Designing a minibinder against an HTH hxlR-type domain-containing protein

The target is an HTH hxlR-type domain-containing protein: MSTEPIPISRLDGSHERTQRLLIEVADVLGHKWHPVILTQLLNGEPHTFSELGAAIDDVSNKMLSDSLSTLESEGLVDREVVSEKPVRVRYTLTRRGRELESVLDPMLRWGREHLAGDVVDRPREPAGPRLPGRPGGEEVADE

The starting binder: SREEKAEDILADAREYEGSNDFPSEKAEEALDILMALFEDDSEGEEMIDGVKMLYYRDGSDSDSVDSEFLDNFIAVVEALL

Folding the sequences together gives this model.
Amino acid sequence: MSTEPIPISRLDGSHERTQRLLIEVADVLGHKWHPVILTQLLNGEPHTFSELGAAIDDVSNKMLSDSLSTLESEGLVDREVVSEKPVRVRYTLTRRGRELESVLDPMLRWGREHLAGDVVDRPREPAGPRLPGRPGGEEVADE
Amino acid sequence: SREEKAEDILADAREYEGSNDFPSEKAEEALDILMALFEDDSEGEEMIDGVKMLYYRDGSDSDSVDSEFLDNFIAVVEALL
């Protein structure tokens, strides 16, 4: 019956259907390694298991394997058998997985603007902890 | 040497041939050793990658790997030599 999506600009925020949808999207994209793996595969080239592990800093082999299995079961990643003897497989995005580019691109753009931890001129940390509301943690010159 | 270490791995694996009793811990250690030994050999790395994927998909959740995994593992090590 009511399968028509409500435009995001008109969400009331408490609409039950919208909330369930957002939770399901977060279940896919909210896992630490899922958006990283999906982004790595968006260039369209097949990757081996070890190529993905080498391309993604700090992922363990077990976490990579579990994440790939989950993304495969969700229909976002394909595991293609290239050879059976010796066994060789490659990972690619499904059509549905590739459609996530339109979601991931703005997420990355927002991250570059607001969370740029890997750029050359990373922010300098001030000495000591900062308090909420910054009691004069400055006298406050905005800078 | 690289060949000597790979031959030692092969000999150990062959003692379990036909069984489901090869310890997963040994398989994981052997895969780590082989990846390091063949890091400058892209063809060798690709062969090891296939068995590595199978291990983490199926073998790492168990105390031992099955005979199908072990057969694939042995075949790869033989091809590396």

All structures and binding outcomes here are computed predictions, with no experiment behind them.

Does the binder hold the target more tightly with E to D at position 46, M to L at 47, K to E at 52 and R to Y at 57? No; predicted binding is far weaker. All lie in the binder's third helix. E52 gains hydrogen bonds to target S50 and N61, and Y57 gains one to target Y91, but R57's salt bridge to target E72 disappears. That loss may outweigh the gains, though no change is tested alone.

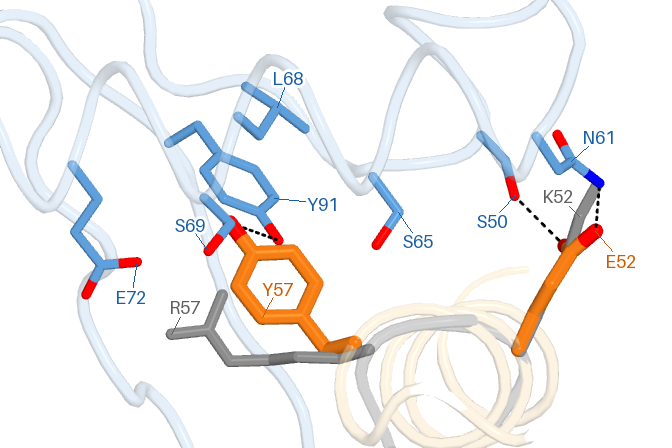
R to Y at 57 and K to E at 52 near target S50, N61, E72 and Y91, with old side chains gray, new ones orange and target residues blue. Only one of the repeated predictions is pictured each time, with dashes for its possible hydrogen bonds; the text goes by what most predictions agree on, which may be fewer bonds.

Tighter or looser binding after E to D at position 46, D to Y at 49, G to Q at 50 and D to P at 61? Far looser than the start, by prediction. The variant cannot be placed reliably, so only the old contacts offer clues. Binder D49 hydrogen-bonds to the backbone of target F49 and S50, a job suited to a small carboxylate, and D61, in a binder loop, pairs with target K62. Both acidic groups are removed.

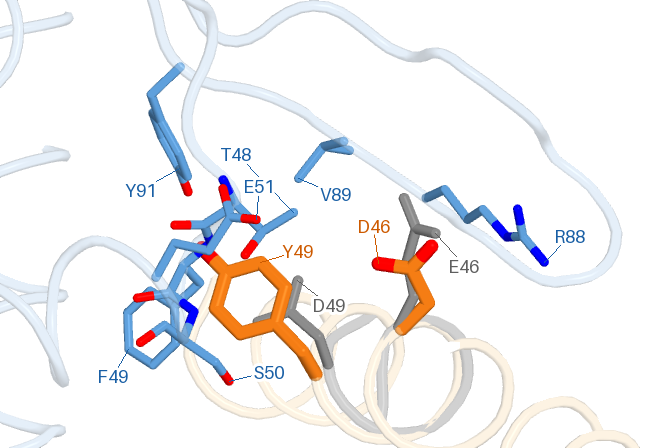
D to Y at 49 and E to D at 46, laid onto the earlier pose near target F49, S50 and R88.

True or false: D to Y at position 49, K to W at 52, L to W at 54 and Y to T at 56 leave binding about equal? False; it is predicted to be far worse, with no dependable pose. In the starting binder, D49, K52 and Y56 rest against target F49, and L54 against target V87. The new rings may crowd this face, while threonine offers less reach than tyrosine.

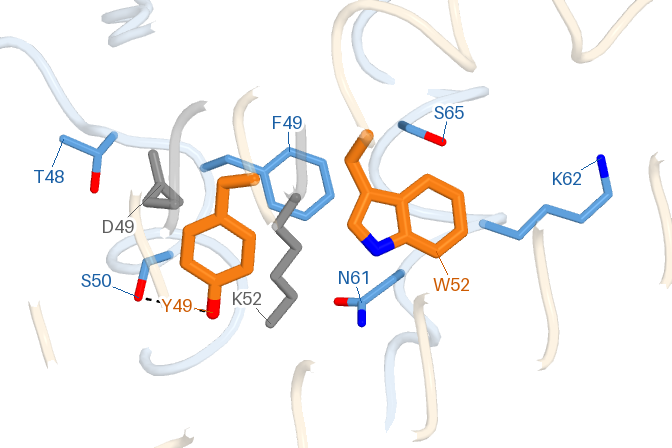
D to Y at 49 and K to W at 52 near target T48, F49, S50 and N61.

Is binding tighter with M to A at position 47, K to L at 52, M to A at 53 and A to E at 79? Yes, it is predicted to be tighter. Binder L52 and A53 still lie against target F49, whose aromatic ring may prefer compact nonpolar neighbors to long, flexible ones. Binder A47 only grazes target R88, and E79, in the fourth helix, brushes target P86 and R88. Some packing against target S50, P86, V87 and V89 is lost, so the contacts do not fully explain the gain. All four changes carry forward into the best design so far.

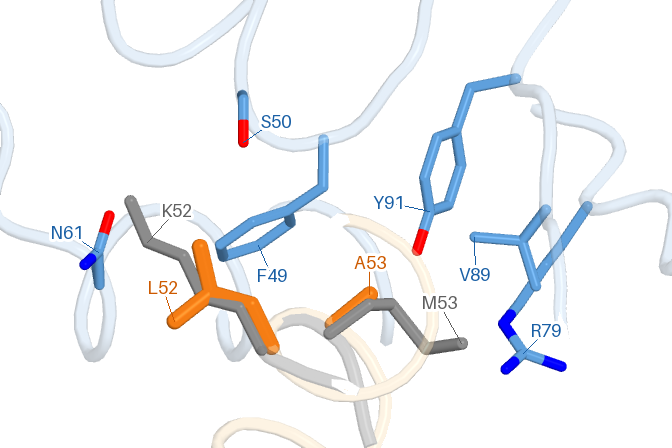
M to A at 53 and K to L at 52 near target F49, S50 and V89.

Tighter or looser after E to D at position 46 and Y to L at 56? Much looser in the model than the best design so far. Binder D46 keeps the salt bridges to target R88 and R90 but no longer packs against R88. L56 lacks the tyrosine's contact with target K62, and the binder backbone at 56 and 57 stops hydrogen-bonding to target S65. Either shorter side chain could be seating the helix less well.

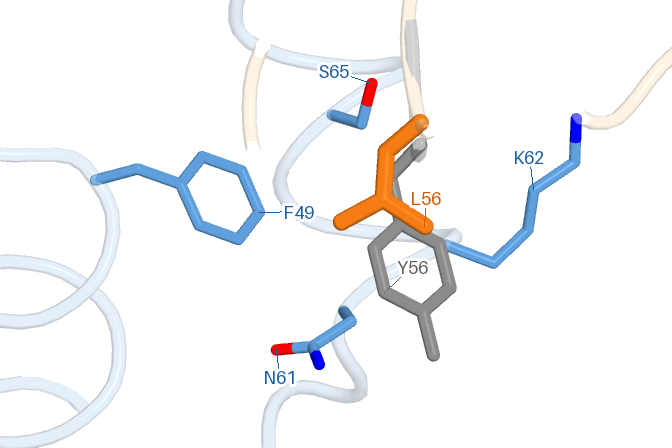
Y to L at 56 near target F49, N61, K62 and S65.

True or false: a variant with S to T at position 19, D to E at 32, I to E at 33 and S to Y at 64 binds about as well as the best design so far? True, according to the prediction. These loop and second-helix positions have no lasting contact with the target before or after. The pose shifts and binder N72 meets target V87, without clear benefit, and the changes are dropped.

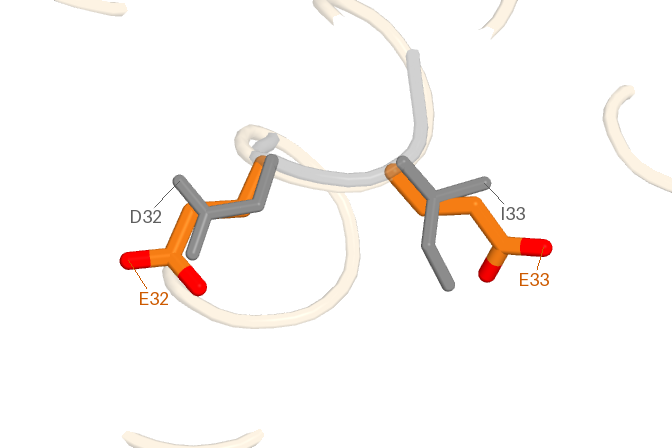
D to E at 32 and I to E at 33, with no target residue close enough to draw.

Do S to A at position 67 and V to L at 76 make binding tighter? Yes, predicted binding improves. Both are in the fourth helix, where A67 stays clear of the target. Binder V76 hardly reached target P86, whereas the longer leucine settles against its nonpolar ring. In a shifted pose, binder L54 and N72 pack against target V87, and N72 hydrogen-bonds to its backbone, although binder E46 loses its salt bridge to target R88 and Y56 leaves target F49. Leucine is a plausible contributor, but the changes are not separated, and both carry forward.

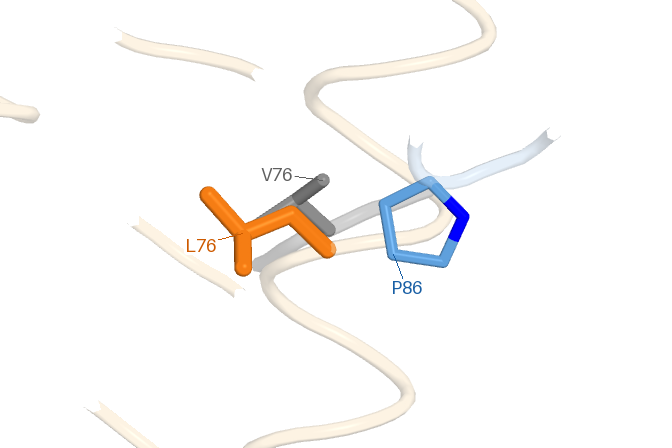
V to L at 76 beside target P86.

Tighter or looser after E to A at position 25 and E to D at 43? Neither, really; predicted binding about matches the new best design so far. These positions, in the second and third helices, make no steady contact with the target in either form, and the changes are not kept.

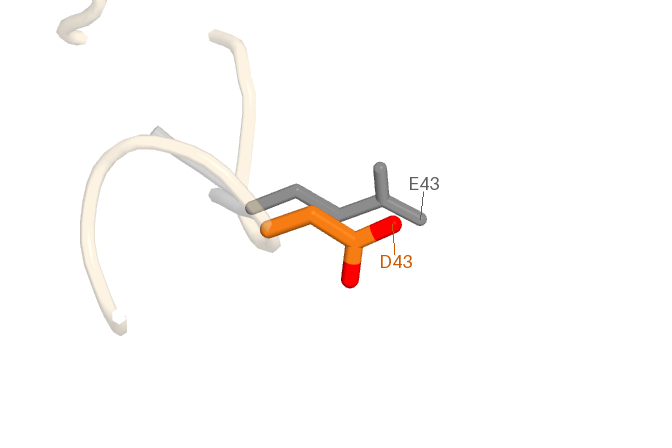
E to D at 43, with no target residue near enough to show.

True or false: S to T at position 19 with E to D at 43 leaves binding about equal? True, as modelled. Both are conservative swaps outside the interface. Binder Y56 regains contact with target F49, apparently to little effect, and the best design so far stands.

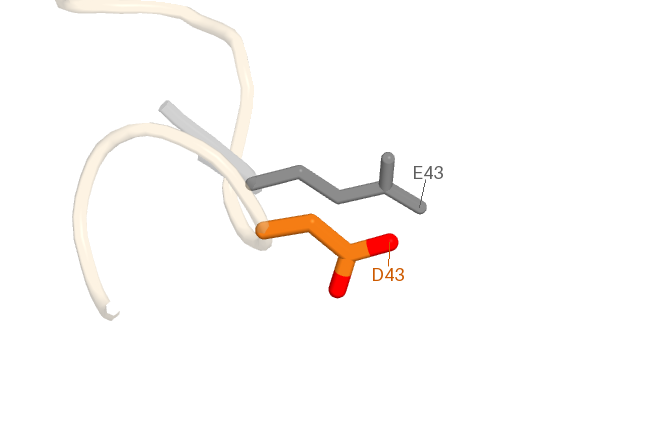
E to D at 43, with no target residue in drawing range.

Does the binder hold on more tightly with D to E at position 8 and E to R at 15? No, predicted binding is essentially unchanged. Neither first-helix position engages the target, which probably explains why even a charge reversal is tolerated. Neither change is retained.

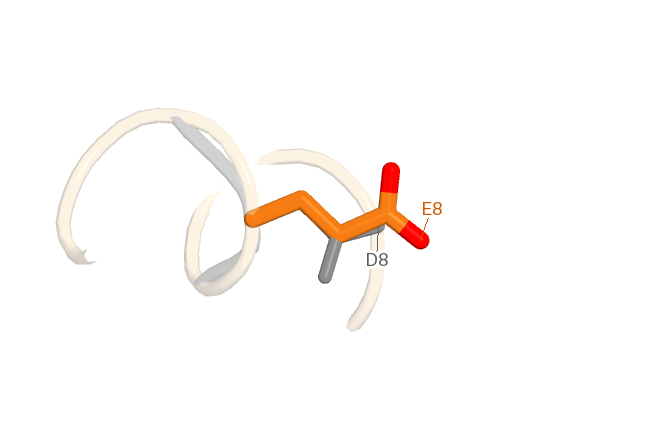
D to E at 8, with the old binder laid onto the new pose and no target residue close enough to draw.

Tighter or looser after E to D at position 28, E to Q at 46, G to L at 50 and L to S at 52? Far looser by prediction, and no trustworthy pose emerges. Binder position 28 had no steady contact. Q46 lacks the charge that paired with target R90, S52 offers little nonpolar surface to target F49, and L50 adds bulk where glycine skimmed target V87 and R88. Any of these could contribute.

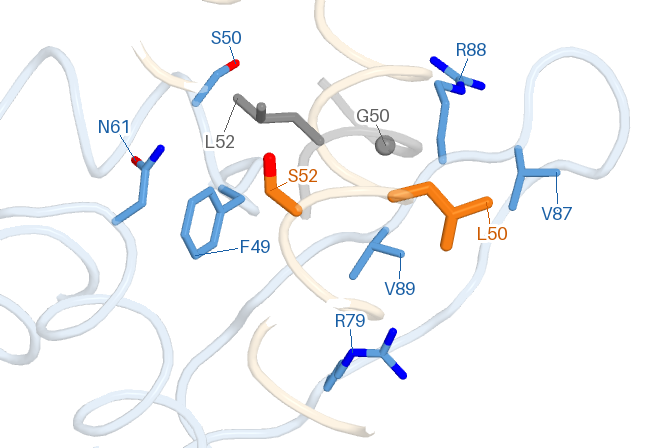
L to S at 52 and G to L at 50 near target F49, V87 and R88.

True or false: a variant with E to Y at position 28 and R to W at 57 matches the best design so far? False; it is expected to bind far worse, and its placement is uncertain. With position 28 outside the interface, suspicion falls on 57. The binder's arginine lies against target R79 despite their like charges and forms a salt bridge with target E72, which a bulky, neutral tryptophan cannot reproduce.

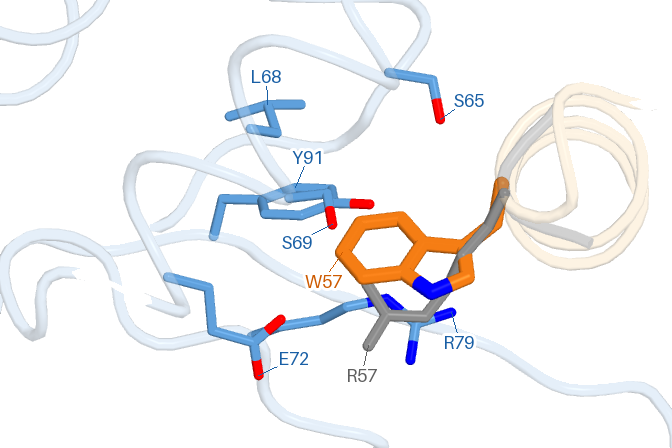
R to W at 57 near target S65, E72, R79 and Y91.

Is binding tighter with D to I at position 32 and D to L at 49? No; predicted binding is weaker. Binder L49 touches target S50, but its hydrocarbon side chain cannot make aspartate's hydrogen bonds to target F49 and S50. The pose shifts, parting binder L52 from target F49 and breaking the salt bridge from binder E46 to target R90. Position 32 also loses contact with target P132, so 49 cannot take all the blame.

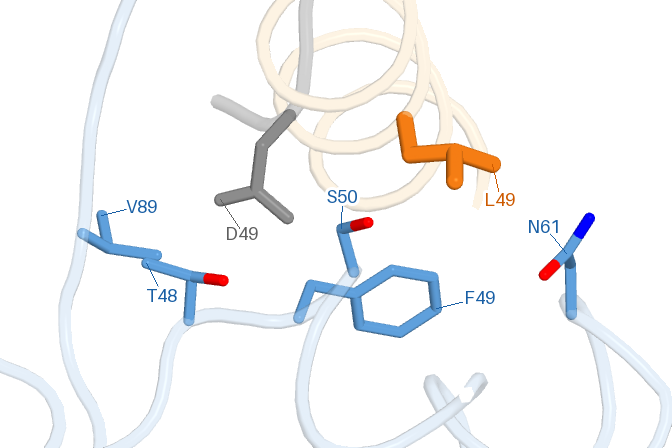
D to L at 49 near target T48, F49 and S50.

Tighter or looser after L to F at position 31, M to F at 35, Y to W at 56 and D to M at 71? Much looser, the prediction says. Binder W56 keeps the tyrosine's contacts and adds target F49, so the trouble may lie elsewhere. F31 stays off the target, F35 loses methionine's packing against target P132, and M71 gives up a salt bridge to target K85. The binder also shifts, drawing its L54 and N72 away from target V87.

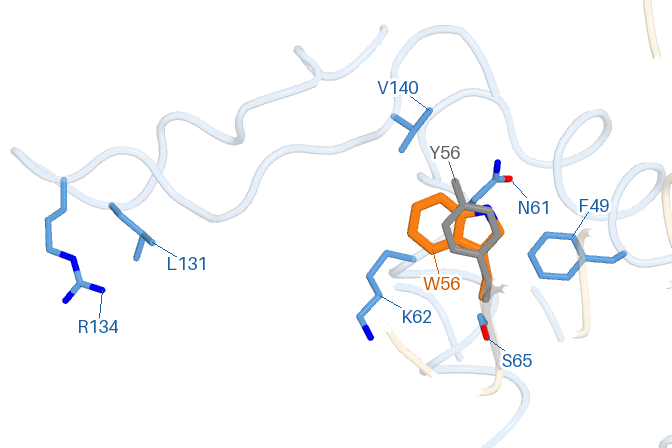
Y to W at 56 near target F49, N61, K62 and S65.

True or false: Y to T at position 56 and R to L at 57 leave binding about equal? False; computed binding is far worse, with no reliable pose to inspect. Threonine is probably too short to cover target N61 and K62 as the tyrosine does, and leucine has no charge to offer target E72.

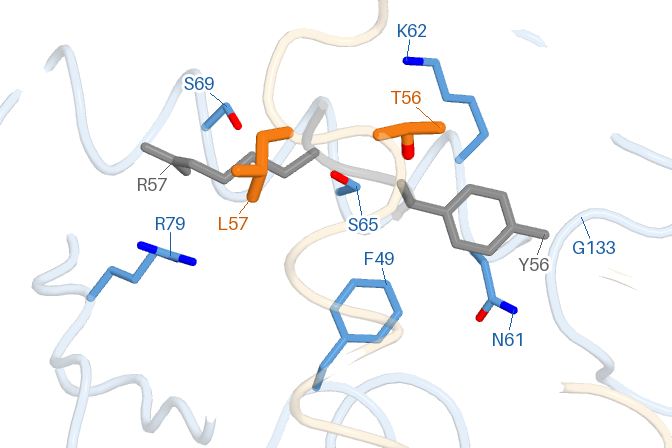
Y to T at 56 and R to L at 57, laid onto the earlier pose near target N61, K62, S65 and R79.

Does binding tighten with M to I at position 35, D to Y at 49, A to W at 53 and R to N at 57? No; it is predicted to be far weaker. In a shifted pose, binder W53 and N57 hydrogen-bond to target Y91 and S69, respectively. However, Y49 loses the hydrogen bonds to target F49 and S50, I35 leaves target P132, and the salt bridges to target E72 and K62 vanish. The new contacts appear to be poor substitutes.

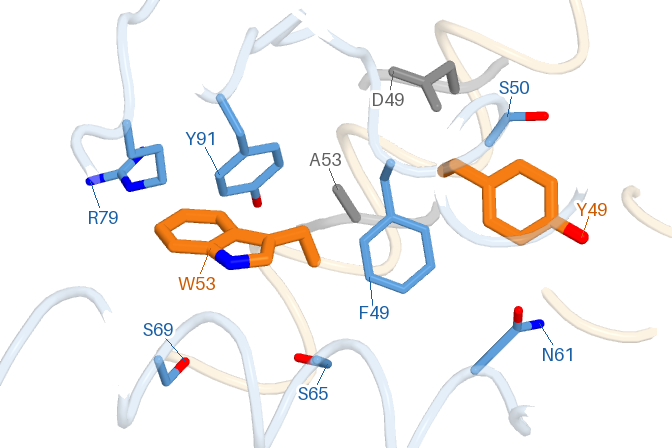
D to Y at 49 and A to W at 53 near target F49, S50, R79 and Y91.

The best design overall combines M to A at 47, K to L at 52, M to A at 53, S to A at 67, V to L at 76 and A to E at 79. It is predicted to bind far better than the start, through a confidently modelled interface.

Its sequence: SREEKAEDILADAREYEGSNDFPSEKAEEALDILMALFEDDSEGEEAIDGVLALYYRDGSDSDSVDAEFLDNFIALVEELL

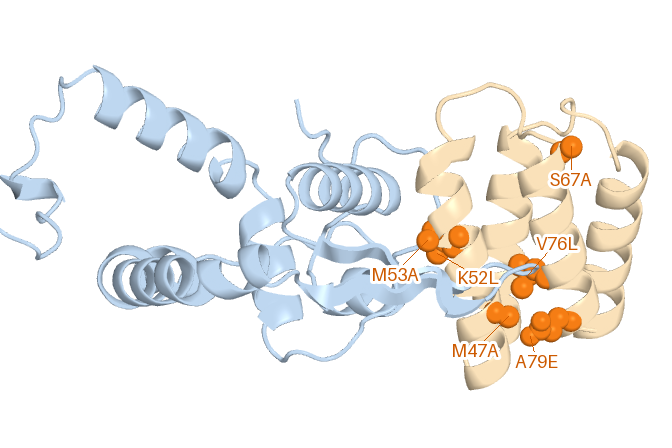
The final complex, with the target pale blue, the binder pale orange and side chains that differ from the start as orange spheres.

The predictions favor a third helix that pairs specific polar contacts with compact nonpolar packing. On the polar side, binder D49 hydrogen-bonds to the backbone of target F49 and S50, R57 supplies a positive charge for target E72, and acidic E46 and the loop residue D61 meet target R90 and K62. For packing, binder L52 and A53 sit against target F49, L54 against target V87, and aromatic Y56 against target N61 and K62.

The favored interface extends onto the fourth helix, where nonpolar A75 and L76 cover target P86, N72 hydrogen-bonds to the backbone of target K85 and V87, and acidic D71 and E79 pair with target K85 and R88. Binder D32 and M35 add packing against target P132.

The predictions argue against replacing binder E46, D49, Y56 or R57, or adding bulk at G50. Every design that does so fares worse, although always with other changes alongside. Changes confined to positions away from the target bring no clear predicted gain.